Scientist: A tyrosine sits on a strand at this site, in the company of two tryptophans. The target is a DUF4087 domain-containing protein from Leptospira, with this sequence: MERGKFEKRCGWLVNPTHSNIWLHDRDAEWIIAIQGGHQVSNDWEWPSFKSGQWIQTNPGGYGCACLRLRVIKETHKVLEIKTAKGISLKQCRKDPALN

The starting design is a 72-residue minibinder: MSERRKTITLTITVDGEVRKYPVEVLRADESGREALFQVFLPEMEKALRADGIPTRPLQILLRRLFLQEMAR

Backbone model:
């Protein structure tokens, strides 16, 4: 079982409901939280999204973010999040690997 | 037979602007729901792409929305 070092990953931060959070970067759909299942091991802060950087849906929403995190690559689970920063939607929209 | 069909609407709000994307599907019990999702998802994605909305981050949201509406 491989334990990752902290790395920076950027992509779509997706939050369908309070207990379900994913980061979709160019490599994978990383699991931050699943209702009734996986949770990151530490307290972490939701990124401060600026006006227009968060797209609200019914349910939940999503935005573009960069996180510093540790993962288990075999299961795509996020173990720990050190930082999370919201960025412009344009940065994710321009990346063909994310769309 | 409108009771056999269900409209599932995704609502998106950005900077106070609300957009709605309705997709009509047949109702199904648990055994038919995955097949219907495979019809629902491309139809919703087509409508979203026509408006320039990225669809990849929405797939998980759309699955949850679909399941909520079908369980009603």
């Amino acid at each position: 079982m491989e334990r990752g070092k902290f790395e920076k990953r950027c992509g779509w931060l997706v939050n369908p409901t309070h207990s379900n959070i994913w980061l979709h970067d160019r490599d994978a759909e990383w699991i931050i939280a699943i209702q009734g299942g996986h949770q990151v091991s530490n307290d972490w802060e939701w990124p401060s999204f600026k006006s227009g950087q968060w797209i609200q849906t019914n349910p939940g929403g999503y935005g573009c973010a960069c996180l510093r995190l540790r993962v288990i690559k075999e299961t795509h689970k996020v173990l720990e999040i050190k930082t999370a920063k919201g960025i412009s939607l344009k940065q994710c929209r321009k990346d063909p690997a994310l769309n | 037979m409108s009771e056999r069909r269900k409209t599932i609407t995704l609502t998106i709000t950005v900077d106070g602007e609300v957009r709605k994307y309705p997709v009509e599907v047949l109702r199904a019990d648990e055994s038919g729901r995955e097949a219907l999702f495979q019809v629902f998802l491309p139809e919703m994605e087509k409508a979203l792409r026509a408006d320039g909305i990225p669809t990849r981050p929405l797939q998980i949201l759309l699955r949850r929305l679909f399941l909520q509406e079908m369980a009603r």

How do they meet?

Colleague: That tyrosine is the target's Tyr62. The binder's second helix lies against it and against target Trp12, Pro16 and Trp22, while the binder's first strand forms backbone hydrogen bonds with target Gln56 and Asn58. All structures and outcomes here are computed rather than measured, so real binding may differ.

Scientist: Call the best design at each round the parent. Is binding preserved, improved or reduced after swapping the binder's Leu58 to Arg?

Colleague: Greatly reduced, in the prediction. Leu58, on the second helix, rests against target Tyr62, and with arginine the binder cannot be placed reliably. A long, charged side chain probably suits that aromatic contact poorly.

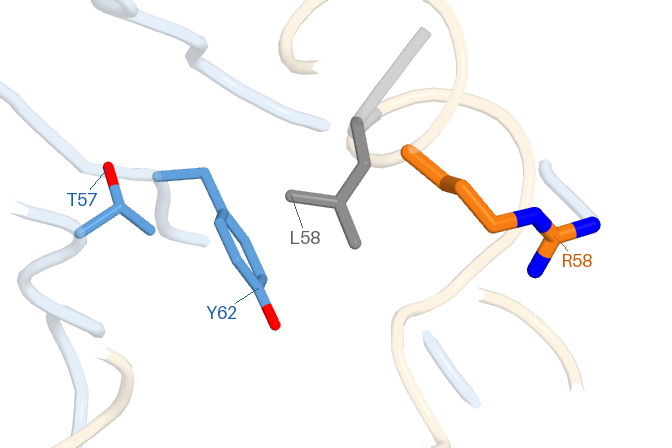
Leu58 to Arg, with the old side chain in gray, the new one in orange, and target Thr57 and Tyr62 in blue. Here and below, any dashes link polar atoms that lie close in one sampled model; a bond that most other predictions lack is treated as absent in the text.

Scientist: True or false: the Thr9 to His variant binds less tightly than the parent.

Colleague: True, as modelled. Thr9 makes a backbone hydrogen bond to target Asn58, and the variant has no dependable arrangement to inspect. Threonine favors strands, so histidine may support this one less well.

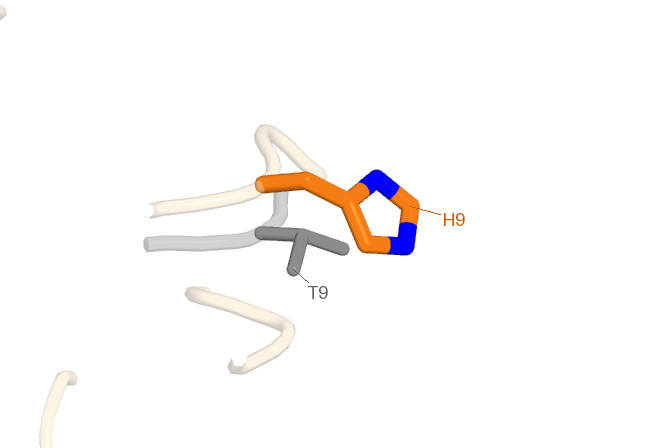
Thr9 to His, with no target residue near enough to draw.

Scientist: Would Leu58 to Val hurt the binder's grip?

Colleague: Yes, it is expected to weaken binding. The binder's placement is again uncertain. Valine stays hydrophobic, but may be too short to cover target Tyr62 as leucine does.

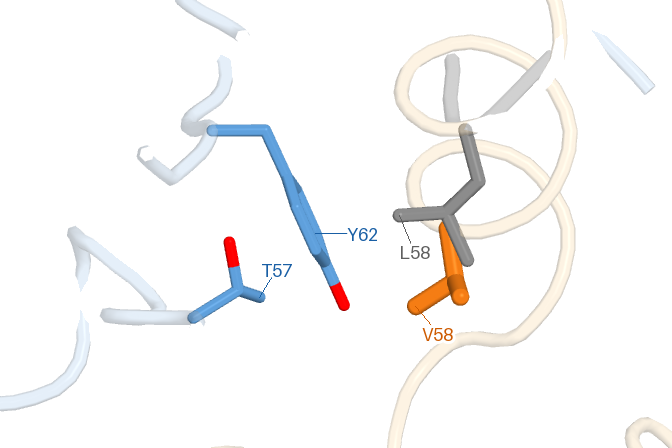
Leu58 to Val, beside target Thr57 and Tyr62.

Scientist: What does Pro54 to Asp, in a binder loop, do to affinity?

Colleague: It raises predicted affinity, and this becomes the parent. Proline only grazes target Tyr62, Arg93 and Asn99. Aspartate settles against Trp12, Tyr62 and Arg93, hydrogen bonding to the tyrosine and forming a salt bridge with the arginine. That polar pairing probably explains the gain, though other contacts shift too, with binder Ile12 now reaching target Ile55.

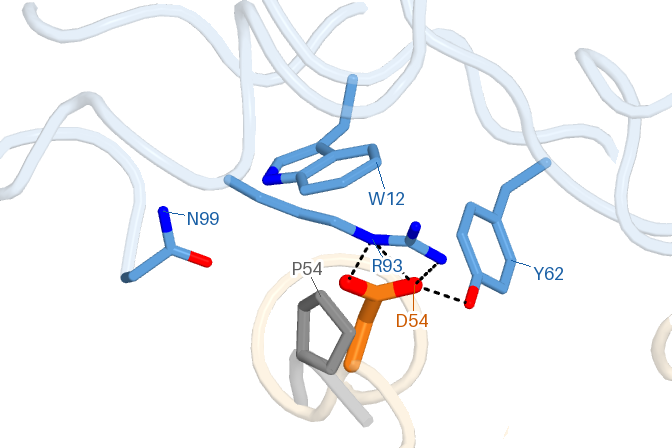
Pro54 to Asp, with target Trp12, Tyr62, Arg93 and Asn99.

Scientist: Does Ile60 to His, on the second helix, compromise recognition?

Colleague: Yes, predicted recognition suffers. Isoleucine lies against target Trp22, His24 and Glu29. Histidine still touches both rings and adds hydrogen bonds to His24 and Glu29, but binder Thr11 loses its backbone pairing with target Asn58. The new bonds may not repay that loss and the cost of taking a polar group out of water.

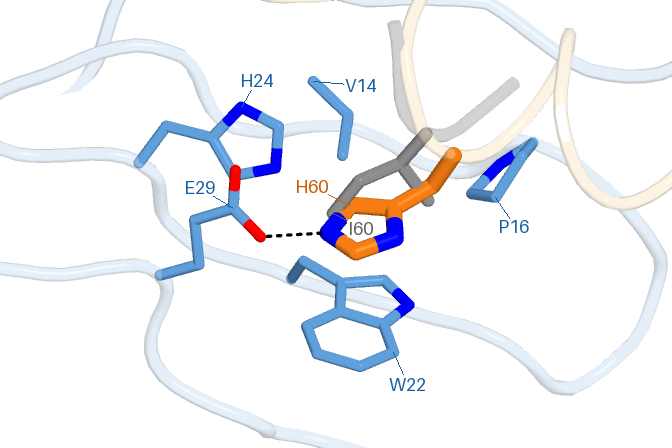
Ile60 to His, facing target Trp22, His24 and Glu29.

Scientist: Is binding preserved, improved or reduced with Ile60 to Met?

Colleague: Roughly preserved in the prediction, so the parent stays. Methionine keeps target Trp22 and trades His24 and Glu29 for Pro16, while binder Leu61 also changes partners. A flexible hydrophobic chain seems to offer a comparable fit.

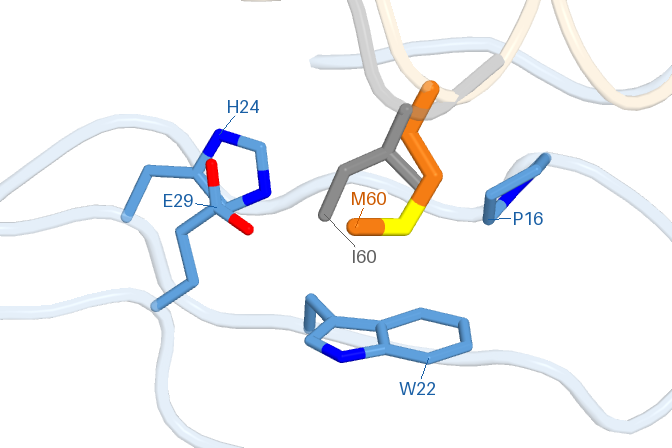
Ile60 to Met, among target Pro16, Trp22, His24 and Glu29.

Scientist: True or false: Leu61 to Phe, next along the helix, loosens binding.

Colleague: True, it is predicted to bind less tightly. Leucine touches target Pro16 and Thr57, and phenylalanine adds Asn58 and Pro59. However, binder Thr11 no longer nestles against target Asn58, and binder Arg56 leaves target Asn99. The ring may crowd the loop that the binder's strand holds.

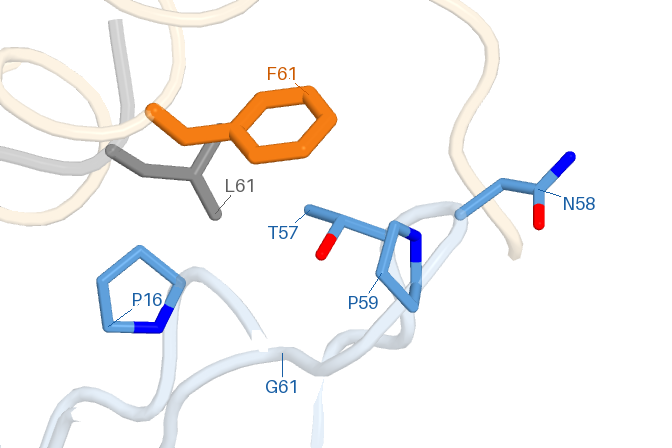
Leu61 to Phe, near target Pro16, Thr57, Asn58 and Pro59.

Scientist: Would Arg64 to Lys, a turn further on, hurt the grip?

Colleague: Yes, modelled binding weakens. Arginine lies against target Pro16 and Asn20. Lysine touches Pro16 and Trp22 and forms a salt bridge with Glu29, but binder Ile60 loses contact with both Trp22 and Glu29. The new charge pair may come at the expense of its neighbor's packing.

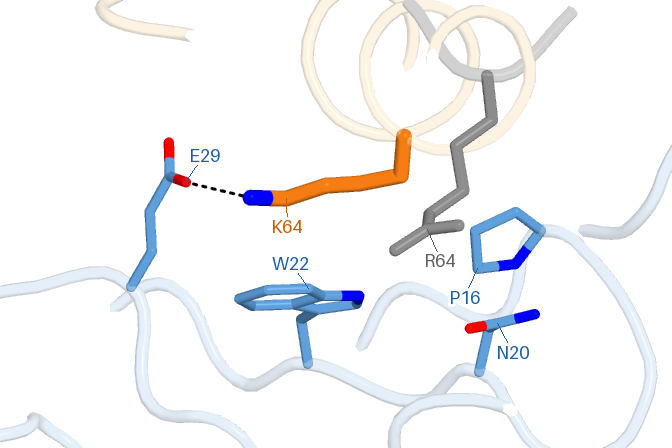
Arg64 to Lys, with target Pro16, Asn20, Trp22 and Glu29.

Scientist: What does Leu61 to Ile do to affinity?

Colleague: It raises computed affinity, and joins Asp54 in the parent. The side chain keeps target Pro16 and exchanges Thr57 for Val14 and Gly61. Isoleucine is the same size as leucine but branches nearer the backbone, so a better match in shape is the likely reason.

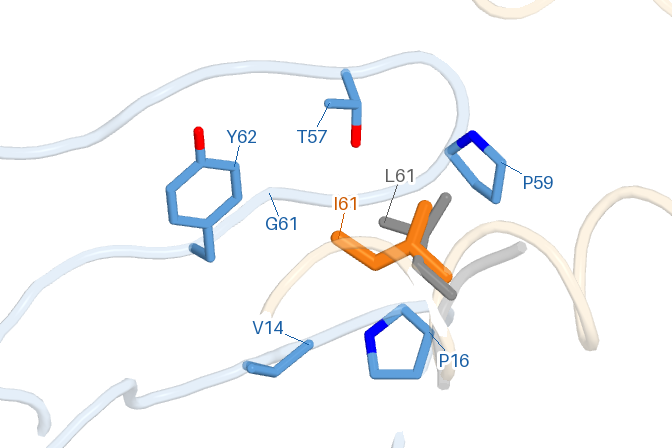
Leu61 to Ile, among target Val14, Pro16, Thr57 and Gly61.

Scientist: Does Pro57 to Lys, early in that helix, compromise recognition?

Colleague: Yes, severely, according to the prediction. Both residues touch target Trp12 and Tyr62, and lysine adds a hydrogen bond to His24. But binder Asp54 loses its contacts with Trp12 and Tyr62, hydrogen bond included. The long, charged chain probably disturbs that cluster.

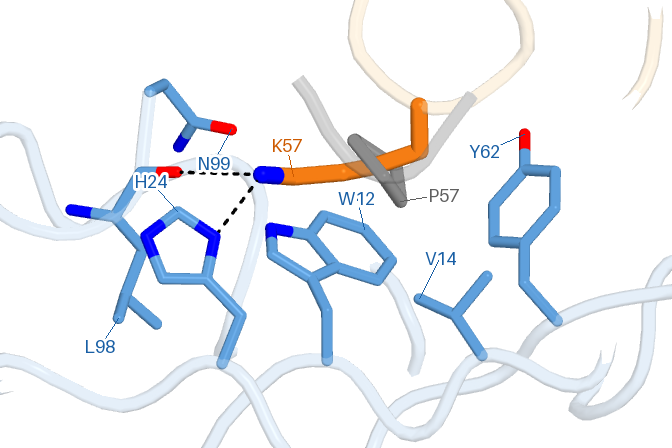
Pro57 to Lys, near target Trp12, His24 and Tyr62.

Scientist: Is binding preserved, improved or reduced after Leu65 to Val, later in the helix?

Colleague: It is predicted to be about the same, so the parent keeps leucine. Leu65 only brushes target Asn58, whereas valine meets Pro59. Meanwhile binder Thr9 loses its backbone hydrogen bond to Asn58, and the changes may offset each other.

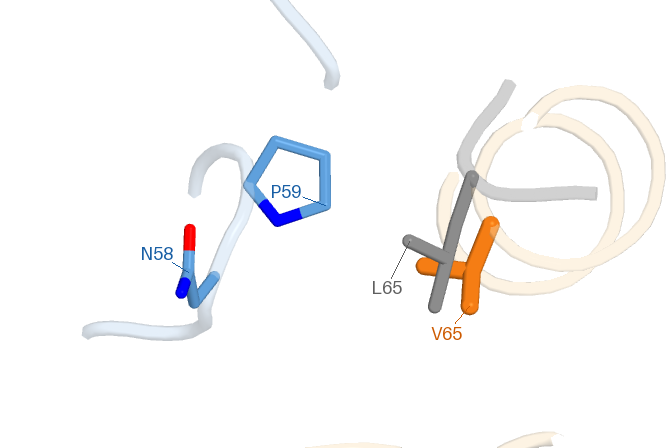
Leu65 to Val, beside target Asn58 and Pro59.

Scientist: True or false: Leu58 to Val, now made alongside Asp54 and Ile61, binds less tightly than the parent.

Colleague: True, predicted binding falls. This time valine can be seen touching target Tyr62, as leucine does, and binder Arg56 and Ile60 even gain contacts. The contacts alone don't explain the drop.

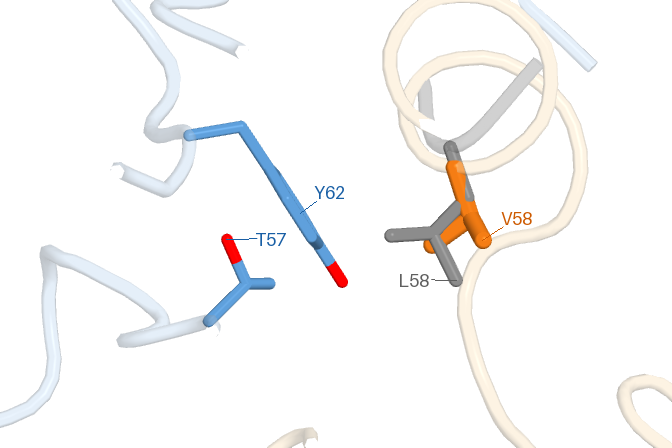
Leu58 to Val in the current parent, with target Thr57 and Tyr62.

Scientist: Would Ile61 to Val hurt the grip?

Colleague: Yes, a weaker hold is expected. Valine retains target Pro16 but loses Val14 and Gly61. It branches like isoleucine and is one carbon smaller, which suggests that reach matters along with shape.

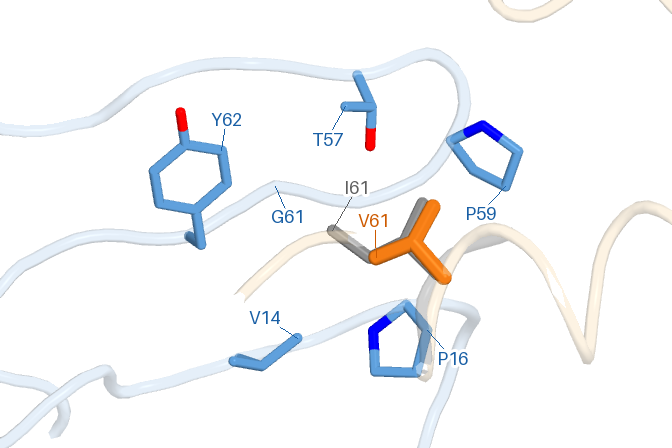
Ile61 to Val, near target Val14, Pro16 and Gly61.

Scientist: What does Pro57 to Val do to affinity?

Colleague: Nothing meaningful; predicted affinity holds steady, and proline stays. Valine sits against the same target rings, Trp12 and Tyr62. Given the lysine result, this position seems to need something compact and nonpolar.

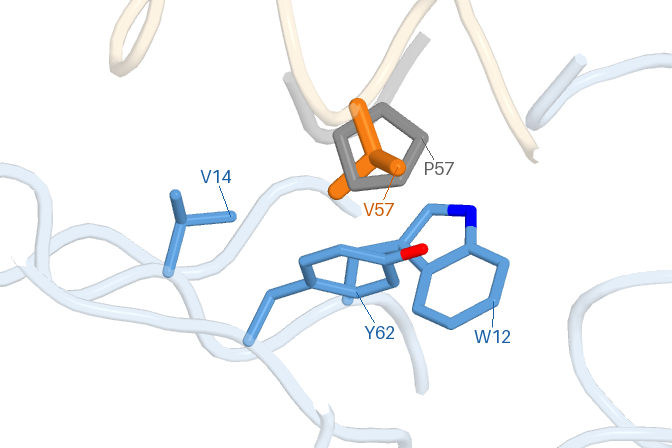
Pro57 to Val, with target Trp12, Val14 and Tyr62.

Scientist: Does Ile61 to Ser compromise recognition?

Colleague: Yes, modelled recognition declines. Of isoleucine's target partners, serine keeps only Pro16, and binder Arg64 loses its own contact with that proline. A small polar group presumably leaves this nonpolar patch underfilled.

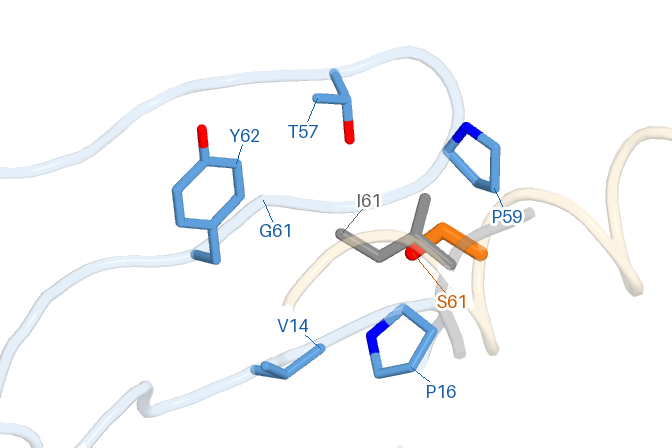
Ile61 to Ser, beside target Val14, Pro16 and Gly61.

Scientist: Is binding preserved, improved or reduced following Arg64 to Phe?

Colleague: Improved, in the prediction, and the swap is kept. In this parent arginine touches only target Pro16, while phenylalanine spreads across Pro16, Thr17, Asn20 and Trp22. A flat aromatic ring often sits well against proline and tryptophan, which plausibly accounts for the gain.

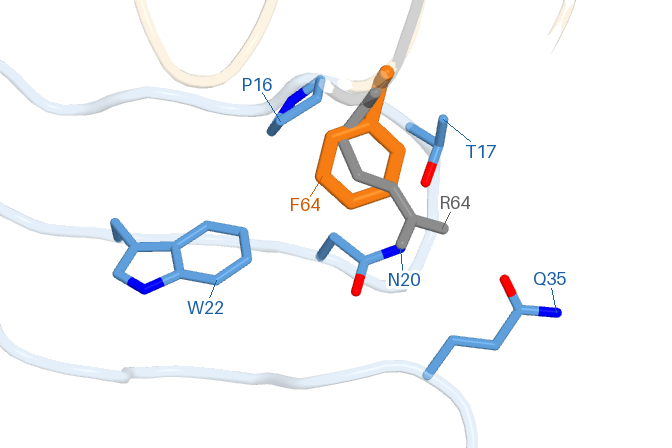
Arg64 to Phe, among target Pro16, Thr17, Asn20 and Trp22.

Scientist: Which design comes out best overall?

Colleague: The one combining Pro54 to Asp, Leu61 to Ile and Arg64 to Phe. It is predicted to bind far better than the start, with a confidently modelled interface. Its sequence is: MSERRKTITLTITVDGEVRKYPVEVLRADESGREALFQVFLPEMEKALRADGIDTRPLQIILRFLFLQEMAR

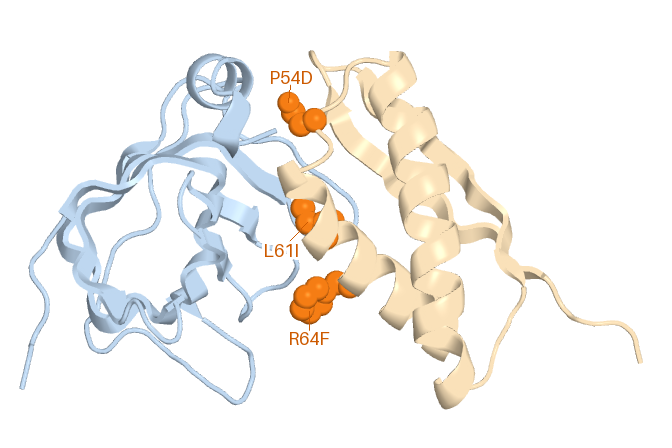
The whole final complex, with the target in pale blue, the binder in pale orange, and side chains that differ from the start as orange spheres.

Scientist: So what does this target want from a binder?

Colleague: The predictions favor a strand paired with the target's loop, next to a largely hydrophobic helix face. Binder residues 9 to 13 run along target Ile55 to Asn58, with threonine preferred over histidine at 9. Just ahead of the helix, an aspartate at binder position 54 complements target Arg93 and Tyr62.

On the binder's helix, they favor compact proline or valine at 57 against target Trp12 and Tyr62, leucine at 58 against Tyr62, and isoleucine or methionine at 60 against Trp22. Isoleucine at 61 fits target Val14, Pro16 and Gly61, and phenylalanine at 64 covers Pro16 and Trp22. Position 65 accepts leucine or valine.

They argue against positive charge at 57 or 58, a shorter chain at 58 or 61, a bulky ring at 61, histidine at 60 and lysine at 64. An added hydrogen bond or salt bridge can accompany weaker predicted binding, so judge each by what the rest of the interface gives up for it.